Substitutions in a minibinder against a Pseudomonadota RNA-binding protein

The target is an RNA-binding protein from Pseudomonadota, possibly a single domain of it.

Target sequence: MGHHTVRAENLDSVRLDVWLWAARFFKTRTRAQEAIAAGHVKRGGERVKASHRVKVGERYTIRIGPYEWQITVAALSDRRGPAEVAQTLYHEDPESHARRQAQVAERRALQAAPTKPSKTAIDRARLRALKRQQRAP

Starting binder sequence: GEEEDESEEELEEQLADILVILFIERAEKSGLKGKAKEALKRAIAYLQEMMDNPQLLDQQIAEEGFDSVEEFLNNPDKMQKYVEEMFEEEFEQ

Folding the sequences together gives this model.
Amino acid sequence: MGHHTVRAENLDSVRLDVWLWAARFFKTRTRAQEAIAAGHVKRGGERVKASHRVKVGERYTIRIGPYEWQITVAALSDRRGPAEVAQTLYHEDPESHARRQAQVAERRALQAAPTKPSKTAIDRARLRALKRQQRAP
Amino acid sequence: GEEEDESEEELEEQLADILVILFIERAEKSGLKGKAKEALKRAIAYLQEMMDNPQLLDQQIAEEGFDSVEEFLNNPDKMQKYVEEMFEEEFEQ
């Protein structure tokens, strides 16, 4: 019955700095290492090493500028994919998510035009304007 | 002078515009002619993800050391380096 997951034990050796990068909390592994060393990433409220091996179920507090994530590791990865995939690597506490969403909304939408056209239509207009800017200089 | 009344959304539009231009220029400099279309599609999709996800955008701006999109827009050297790092991450492993 013993689980002979020598490869799973190797997969369980995903370093914290690599995992944070894979989960898109930091743009590069070096940036993740720096944040850990600065005490901006804590496990269970305590300091942790960049070389710590992440396990599913561990809880982390991650601070980036004025924002904070309180998350539980949901999956391991040593590769960085798109945001949709990265979000599957963790579950964020609902209170943490709500607090950060409020901060983002406050910064983005202080003006009075809250009912805006579809963002998809706006994004397509932005892309077309970008192509025009490329040719204007 | 006169005050410019630009909304946060307009500044984000400008950021997206400039970043895609810088990505296109970087891809052209790399000589990725046969693969440039694929690289550009991925870069545009990535930037679209940032624009569709305010938390991701804010996280990226804060990671670069800025408090706002406007500050980032006023630092073209940082925008160039941002694009370079993302391009290298996408195509060098």

All structures and binding outcomes here are computer predictions, not measurements.

The A62F/E63Q mutant ranks worse than the starting binder, which remains the parent sequence. In the parent's third helix, A62 rests on target I64, while E63 lies against target F26 and K27 and hydrogen bonds to the K27 backbone. The mutant cannot be placed reliably, so added bulk and lost charge are both possible causes.

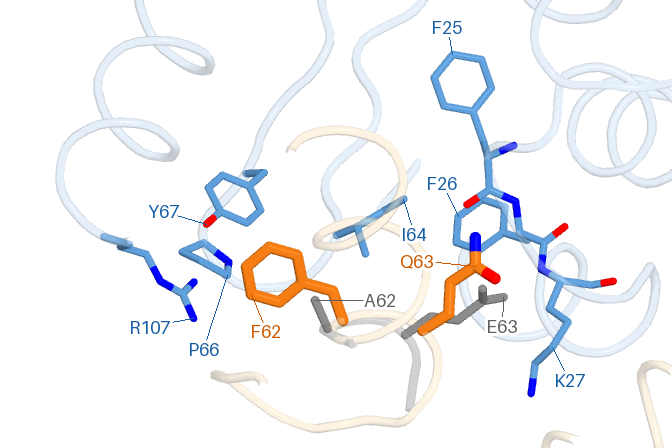
A62F/E63Q is laid onto the parent's pose near target F26, K27 and I64, with old side chains gray, new ones orange and target residues blue. Each close-up shows one of several predicted models, with close polar atoms joined by dashes; only those that persist from model to model count as bonds in the text.

E49M/L56W also scores below the parent and is dropped. Binder E49, in the second helix, touches target P82 and hydrogen bonds to the backbone of A83, which binder L56 only grazes. Methionine cannot replace that bond and tryptophan needs more room, but no dependable complex emerges to show which matters.

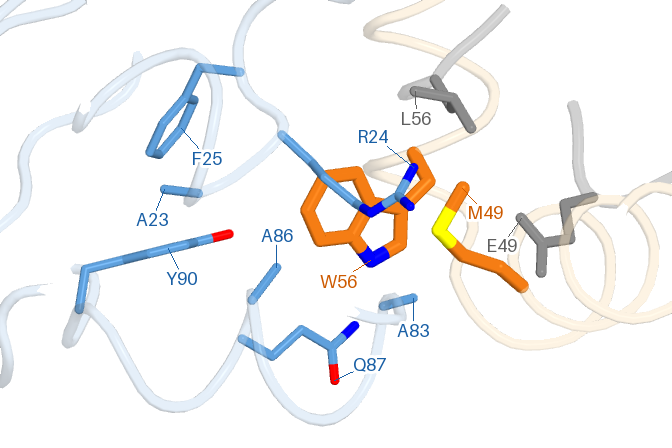
E49M/L56W is shown near target R24, A83 and Q87.

E12Q/D58A is expected to be a stronger binder and becomes the parent sequence. In the first helix, Q12 hydrogen bonds to target R108 where E12 formed a salt bridge. A58 keeps the aspartate's contact with target V104 and adds Y67, neighbors that plausibly suit a nonpolar side chain. Binder E90 also gains a salt bridge to target R24.

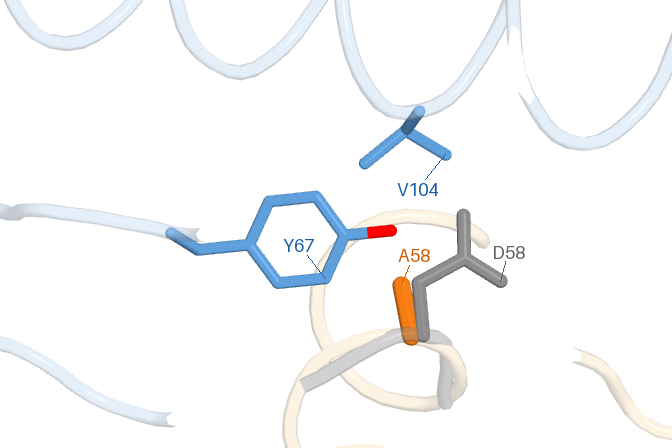
D58A is shown beside target Y67 and V104, with the old binder laid onto the new pose.

Q14M/I21D ranks better again, and both first-helix substitutions are kept. Q14 hydrogen bonded to target R126, whereas M14 only brushes target I122. Position 21 exchanges packing on target A129 for a salt bridge to R128. An acid may suit this arginine-rich target helix, although the binder also shifts and neither substitution is tested alone.

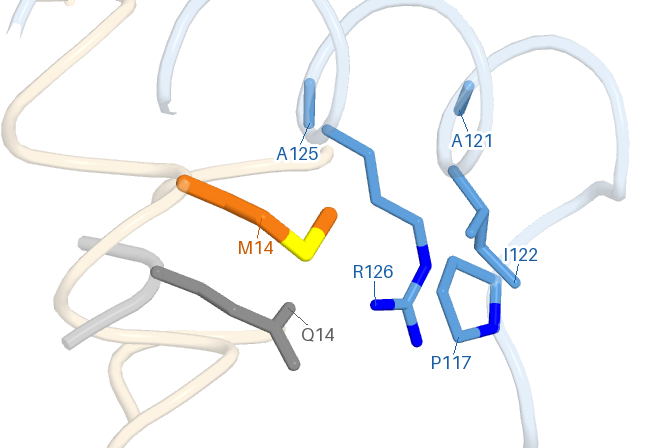
Q14M is shown near target I122, A125 and R126.

E63A/D67N scores far below the parent and is discarded. A63 retains only a backbone hydrogen bond to target R31, losing the salt bridge to that residue and the contacts with F26 and K27. In a binder loop, N67 trades a salt bridge to target R107 for hydrogen bonds to R107 and Q111. Removing acids from beside these arginines is probably costly.

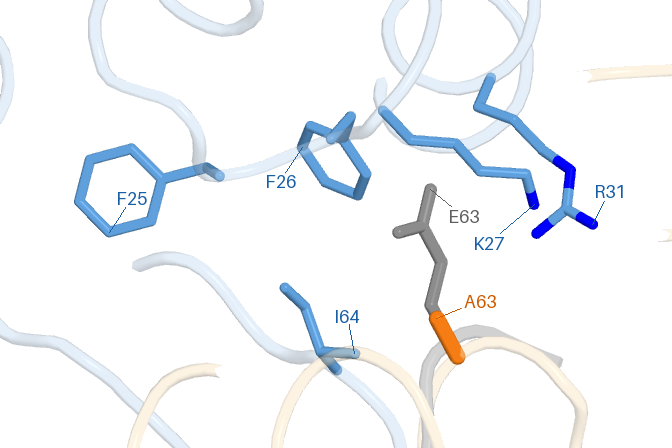
E63A is shown with target F26, K27 and R31.

By the model, E2W/E63Q is much less likely to bind, and the parent stands. Near the binder's N-terminus, W2 reaches target I122 and R126, where E2 had no stable partner. Q63 still touches target F26 and bonds to the nearby backbone, but cannot form the salt bridge to R31. The new packing evidently does not offset the lost charges or the accompanying shift in pose.

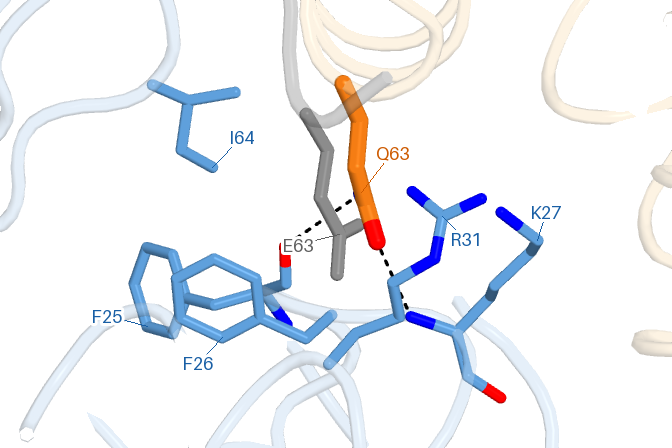
E63Q is shown with target F25, F26, K27 and R31.

Y46D/D67E ranks above the parent and replaces it. Y46, in the second helix, leaned on target R24, while D46 forms salt bridges with both R24 and R80. E67 gives up the salt bridge to target R107 and hydrogen bonds to Q111 through the backbone. As the binder moves, its E49 pairs with target R24 and its E89 with target R29, though E90 loses R24. Better charge matching is a reasonable explanation.

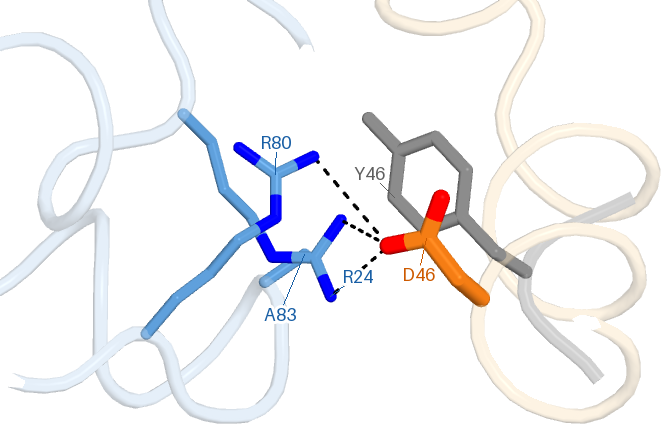
Y46D is shown with target R24, R80 and A83.

E49Y/Q55I is predicted to be a far weaker binder and is set aside. In the parent, E49 pairs with target R24 and bonds to the A83 backbone, while Q55 hydrogen bonds to target R100 and touches Q101 and V104. Tyrosine lacks the charge and isoleucine the polar group for these roles, though the mutant's position is too uncertain to confirm either explanation.

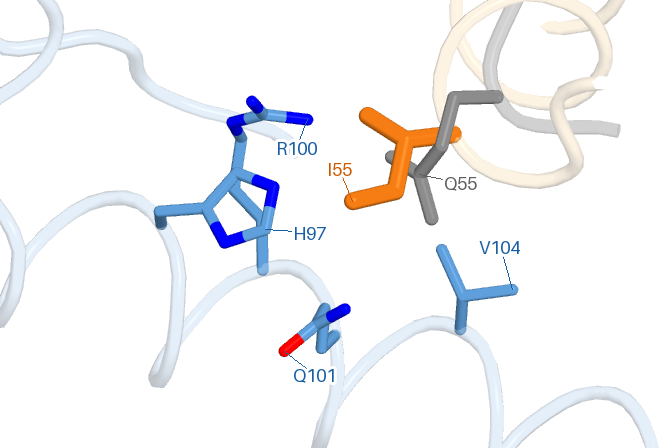
Q55I is shown near target R100, Q101 and V104.

Q55N/M86W ranks worse, leaving the parent unchanged. The shorter N55 scarcely reaches target R100, Q101 and V104, all of which Q55 contacted. In the fifth helix, W86 makes only glancing contact with target K27, against which M86 was seated. Both sites loosen in a shifted pose, suggesting that side-chain length and shape matter here.

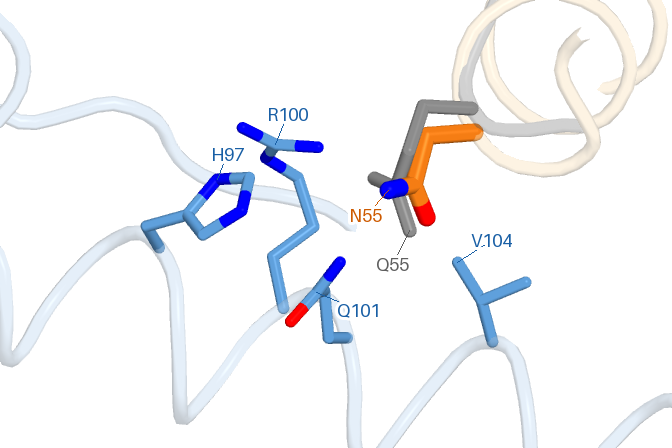
Q55N is shown near target R100, Q101 and V104.

The single substitution E64R scores far below the parent and is not kept. Binder E64, in the third helix, forms salt bridges with target K27 and R31. The mutant has no reliable docked position, consistent with repulsion when a positive charge faces these basic residues.

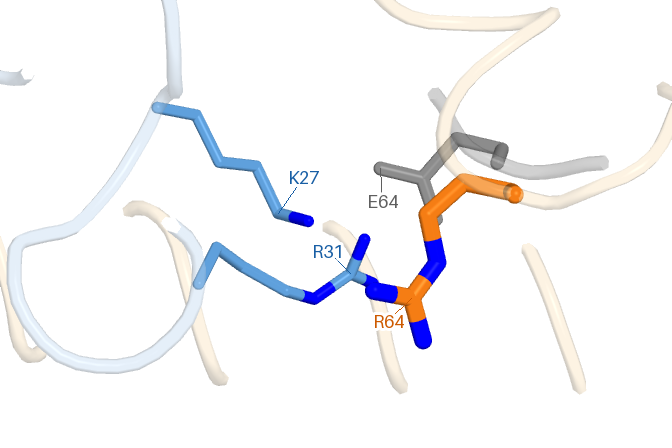
E64R is laid onto the parent's pose beside target K27 and R31.

P54W is much less likely to bind, by the model, so the proline stays. Both side chains lie against target R108, and the contacts do not explain the decline. The binder shifts, perhaps because tryptophan is too bulky or because proline helps shape the start of the third helix.

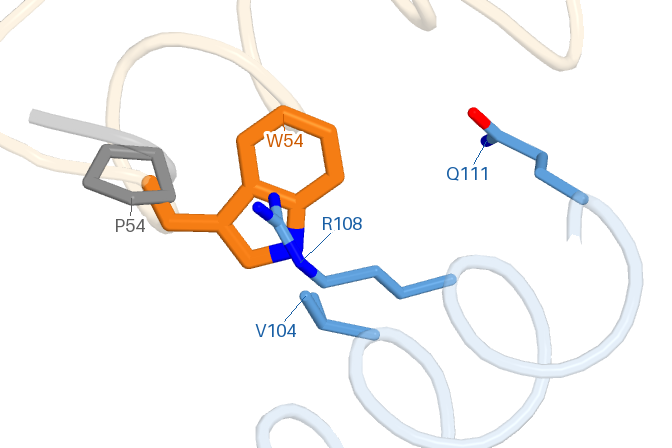
P54W is shown near target V104, R108 and Q111.

E10Y/E63Q ranks below the parent and is not carried forward. Neither residue at binder position 10 touches the target consistently. Q63 keeps contact with target F26 and the K27 backbone and adds I64, but again lacks the salt bridge to R31. This points toward the charge at 63, although an indirect effect of Y10 remains possible.

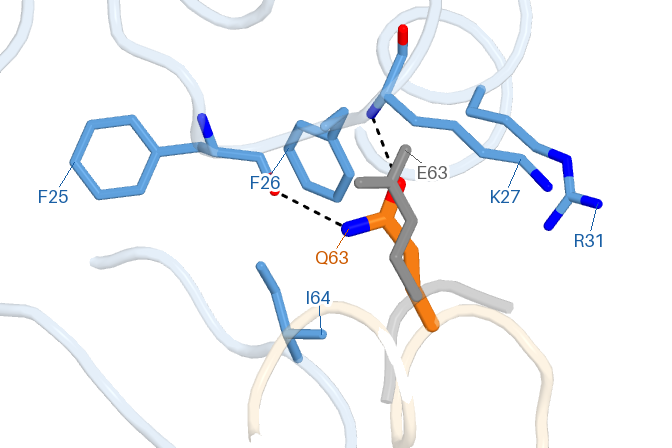
E63Q is shown with target F26, K27, R31 and I64.

I18L/E85A is expected to be a much weaker binder, and the parent is retained. Binder I18 has no lasting target contact, whereas E85, in the fifth helix, forms salt bridges with target K27 and R31. Losing that acid is the likelier cause, but the mutant yields no trustworthy complex.

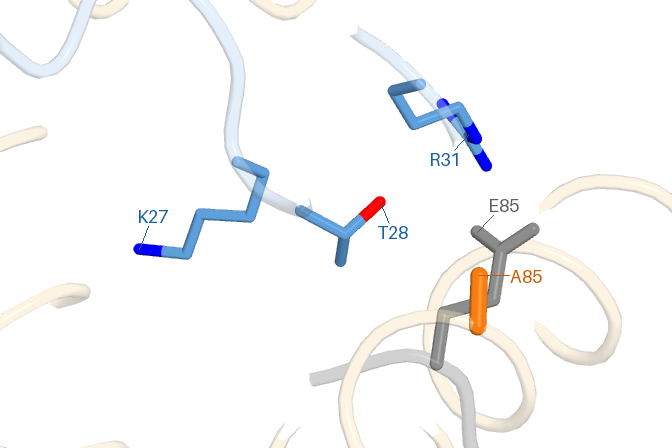
E85A is shown near target K27, T28 and R31.

Q59R scores above the parent and is adopted. In the third helix, Q59 hydrogen bonded to the backbone of target R24 and F25 and touched I64 and W69. R59 keeps all but the F25 bond, packs against F25 instead and adds a hydrogen bond to target Y90. Its long side chain appears to suit an aromatic site with polar partners within reach. The pose adjusts, costing binder E49 its salt bridge to target R24 and binder Q55 its bond to target R100.

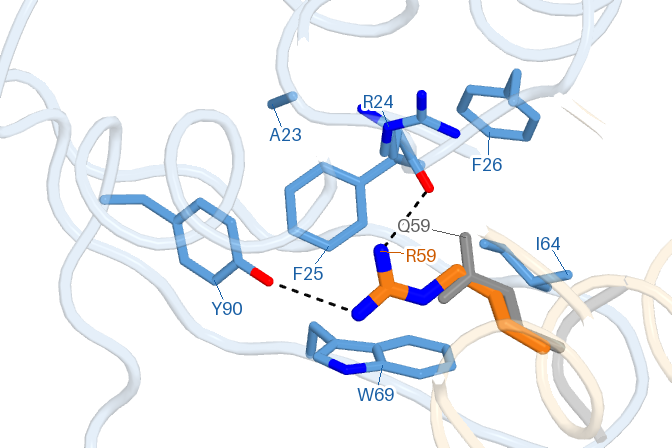
Q59R is shown with target R24, F25, I64, W69 and Y90.

R59F/E63L ranks far worse and is discarded. Both parent residues combine packing with hydrogen bonds, R59 to target R24 and Y90, and E63 to the target K27 backbone. The nonpolar replacements cannot make side-chain hydrogen bonds, which may be why no convincing complex forms.

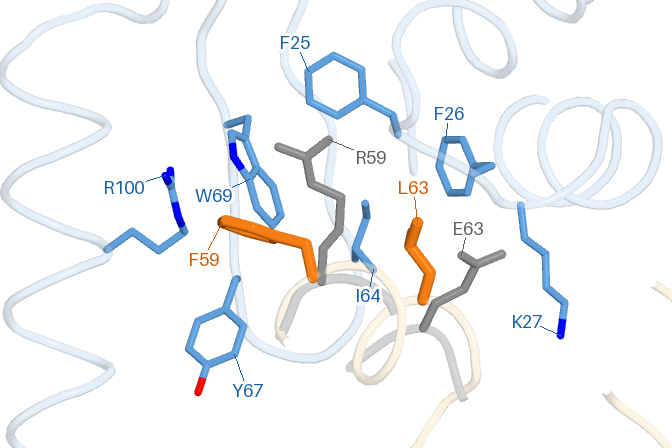
R59F/E63L is laid onto the parent's pose near target F25, F26, I64 and W69.

E63M/E89D also scores far below the parent and is dropped. Methionine might preserve the packing of E63 on target F26 and I64, but not its polarity. Aspartate keeps the charge of binder E89 but may be too short to reach target T28 and R29. Without a reliable pose, both explanations are tentative.

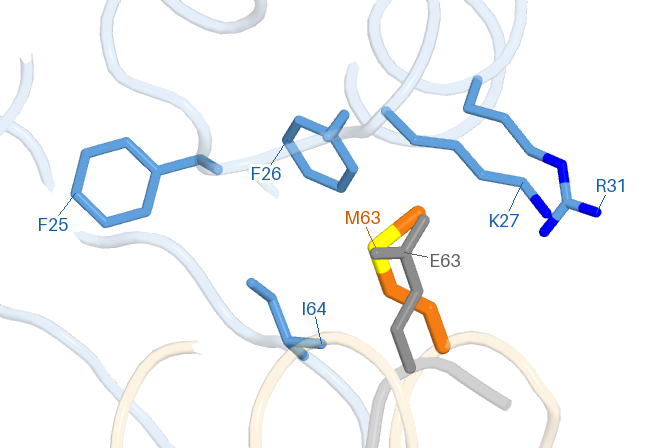
E63M is shown near target F26, K27 and I64.

The best design carries E12Q/Q14M/I21D/Y46D/D58A/Q59R/D67E. It ranks far better than the starting binder, and its interface is modelled with confidence.

Final binder sequence: GEEEDESEEELQEMLADILVDLFIERAEKSGLKGKAKEALKRAIADLQEMMDNPQLLARQIAEEGFESVEEFLNNPDKMQKYVEEMFEEEFEQ

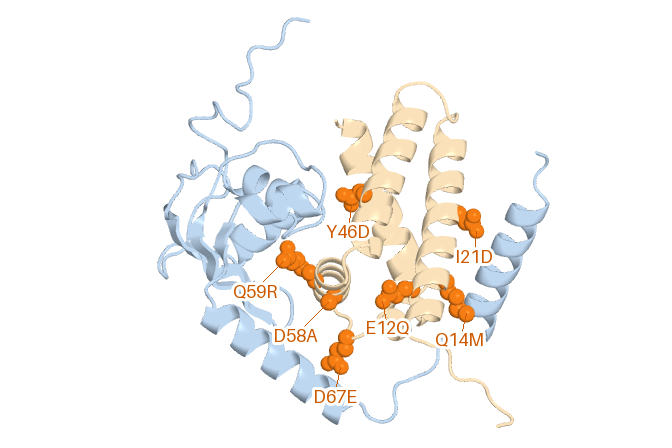
The final complex shows the target in pale blue, the binder in pale orange and side chains that differ from the start as orange spheres.

Overall, the predictions favor acidic binder residues facing the target's basic ones. In the final model, binder E64 and E85 engage target K27, E85 also reaches R31, and E89 pairs with R29. Binder D46 bridges target R24 and R80, E67 pairs with target R107, and D17 and D21 meet target R132. Binder position 59 favors arginine, which packs among target F25, I64 and W69 while making hydrogen bonds. Glutamate is preferred at binder positions 49 and 63, where it combines packing with bonds to the target backbone, though every replacement there came with another substitution.

The predictions argue against a positive charge at binder position 64 and tryptophan at 54. Less directly, they disfavor removing the acid at 85, replacing Q55 with isoleucine or asparagine, and putting purely nonpolar side chains at 59 and 63.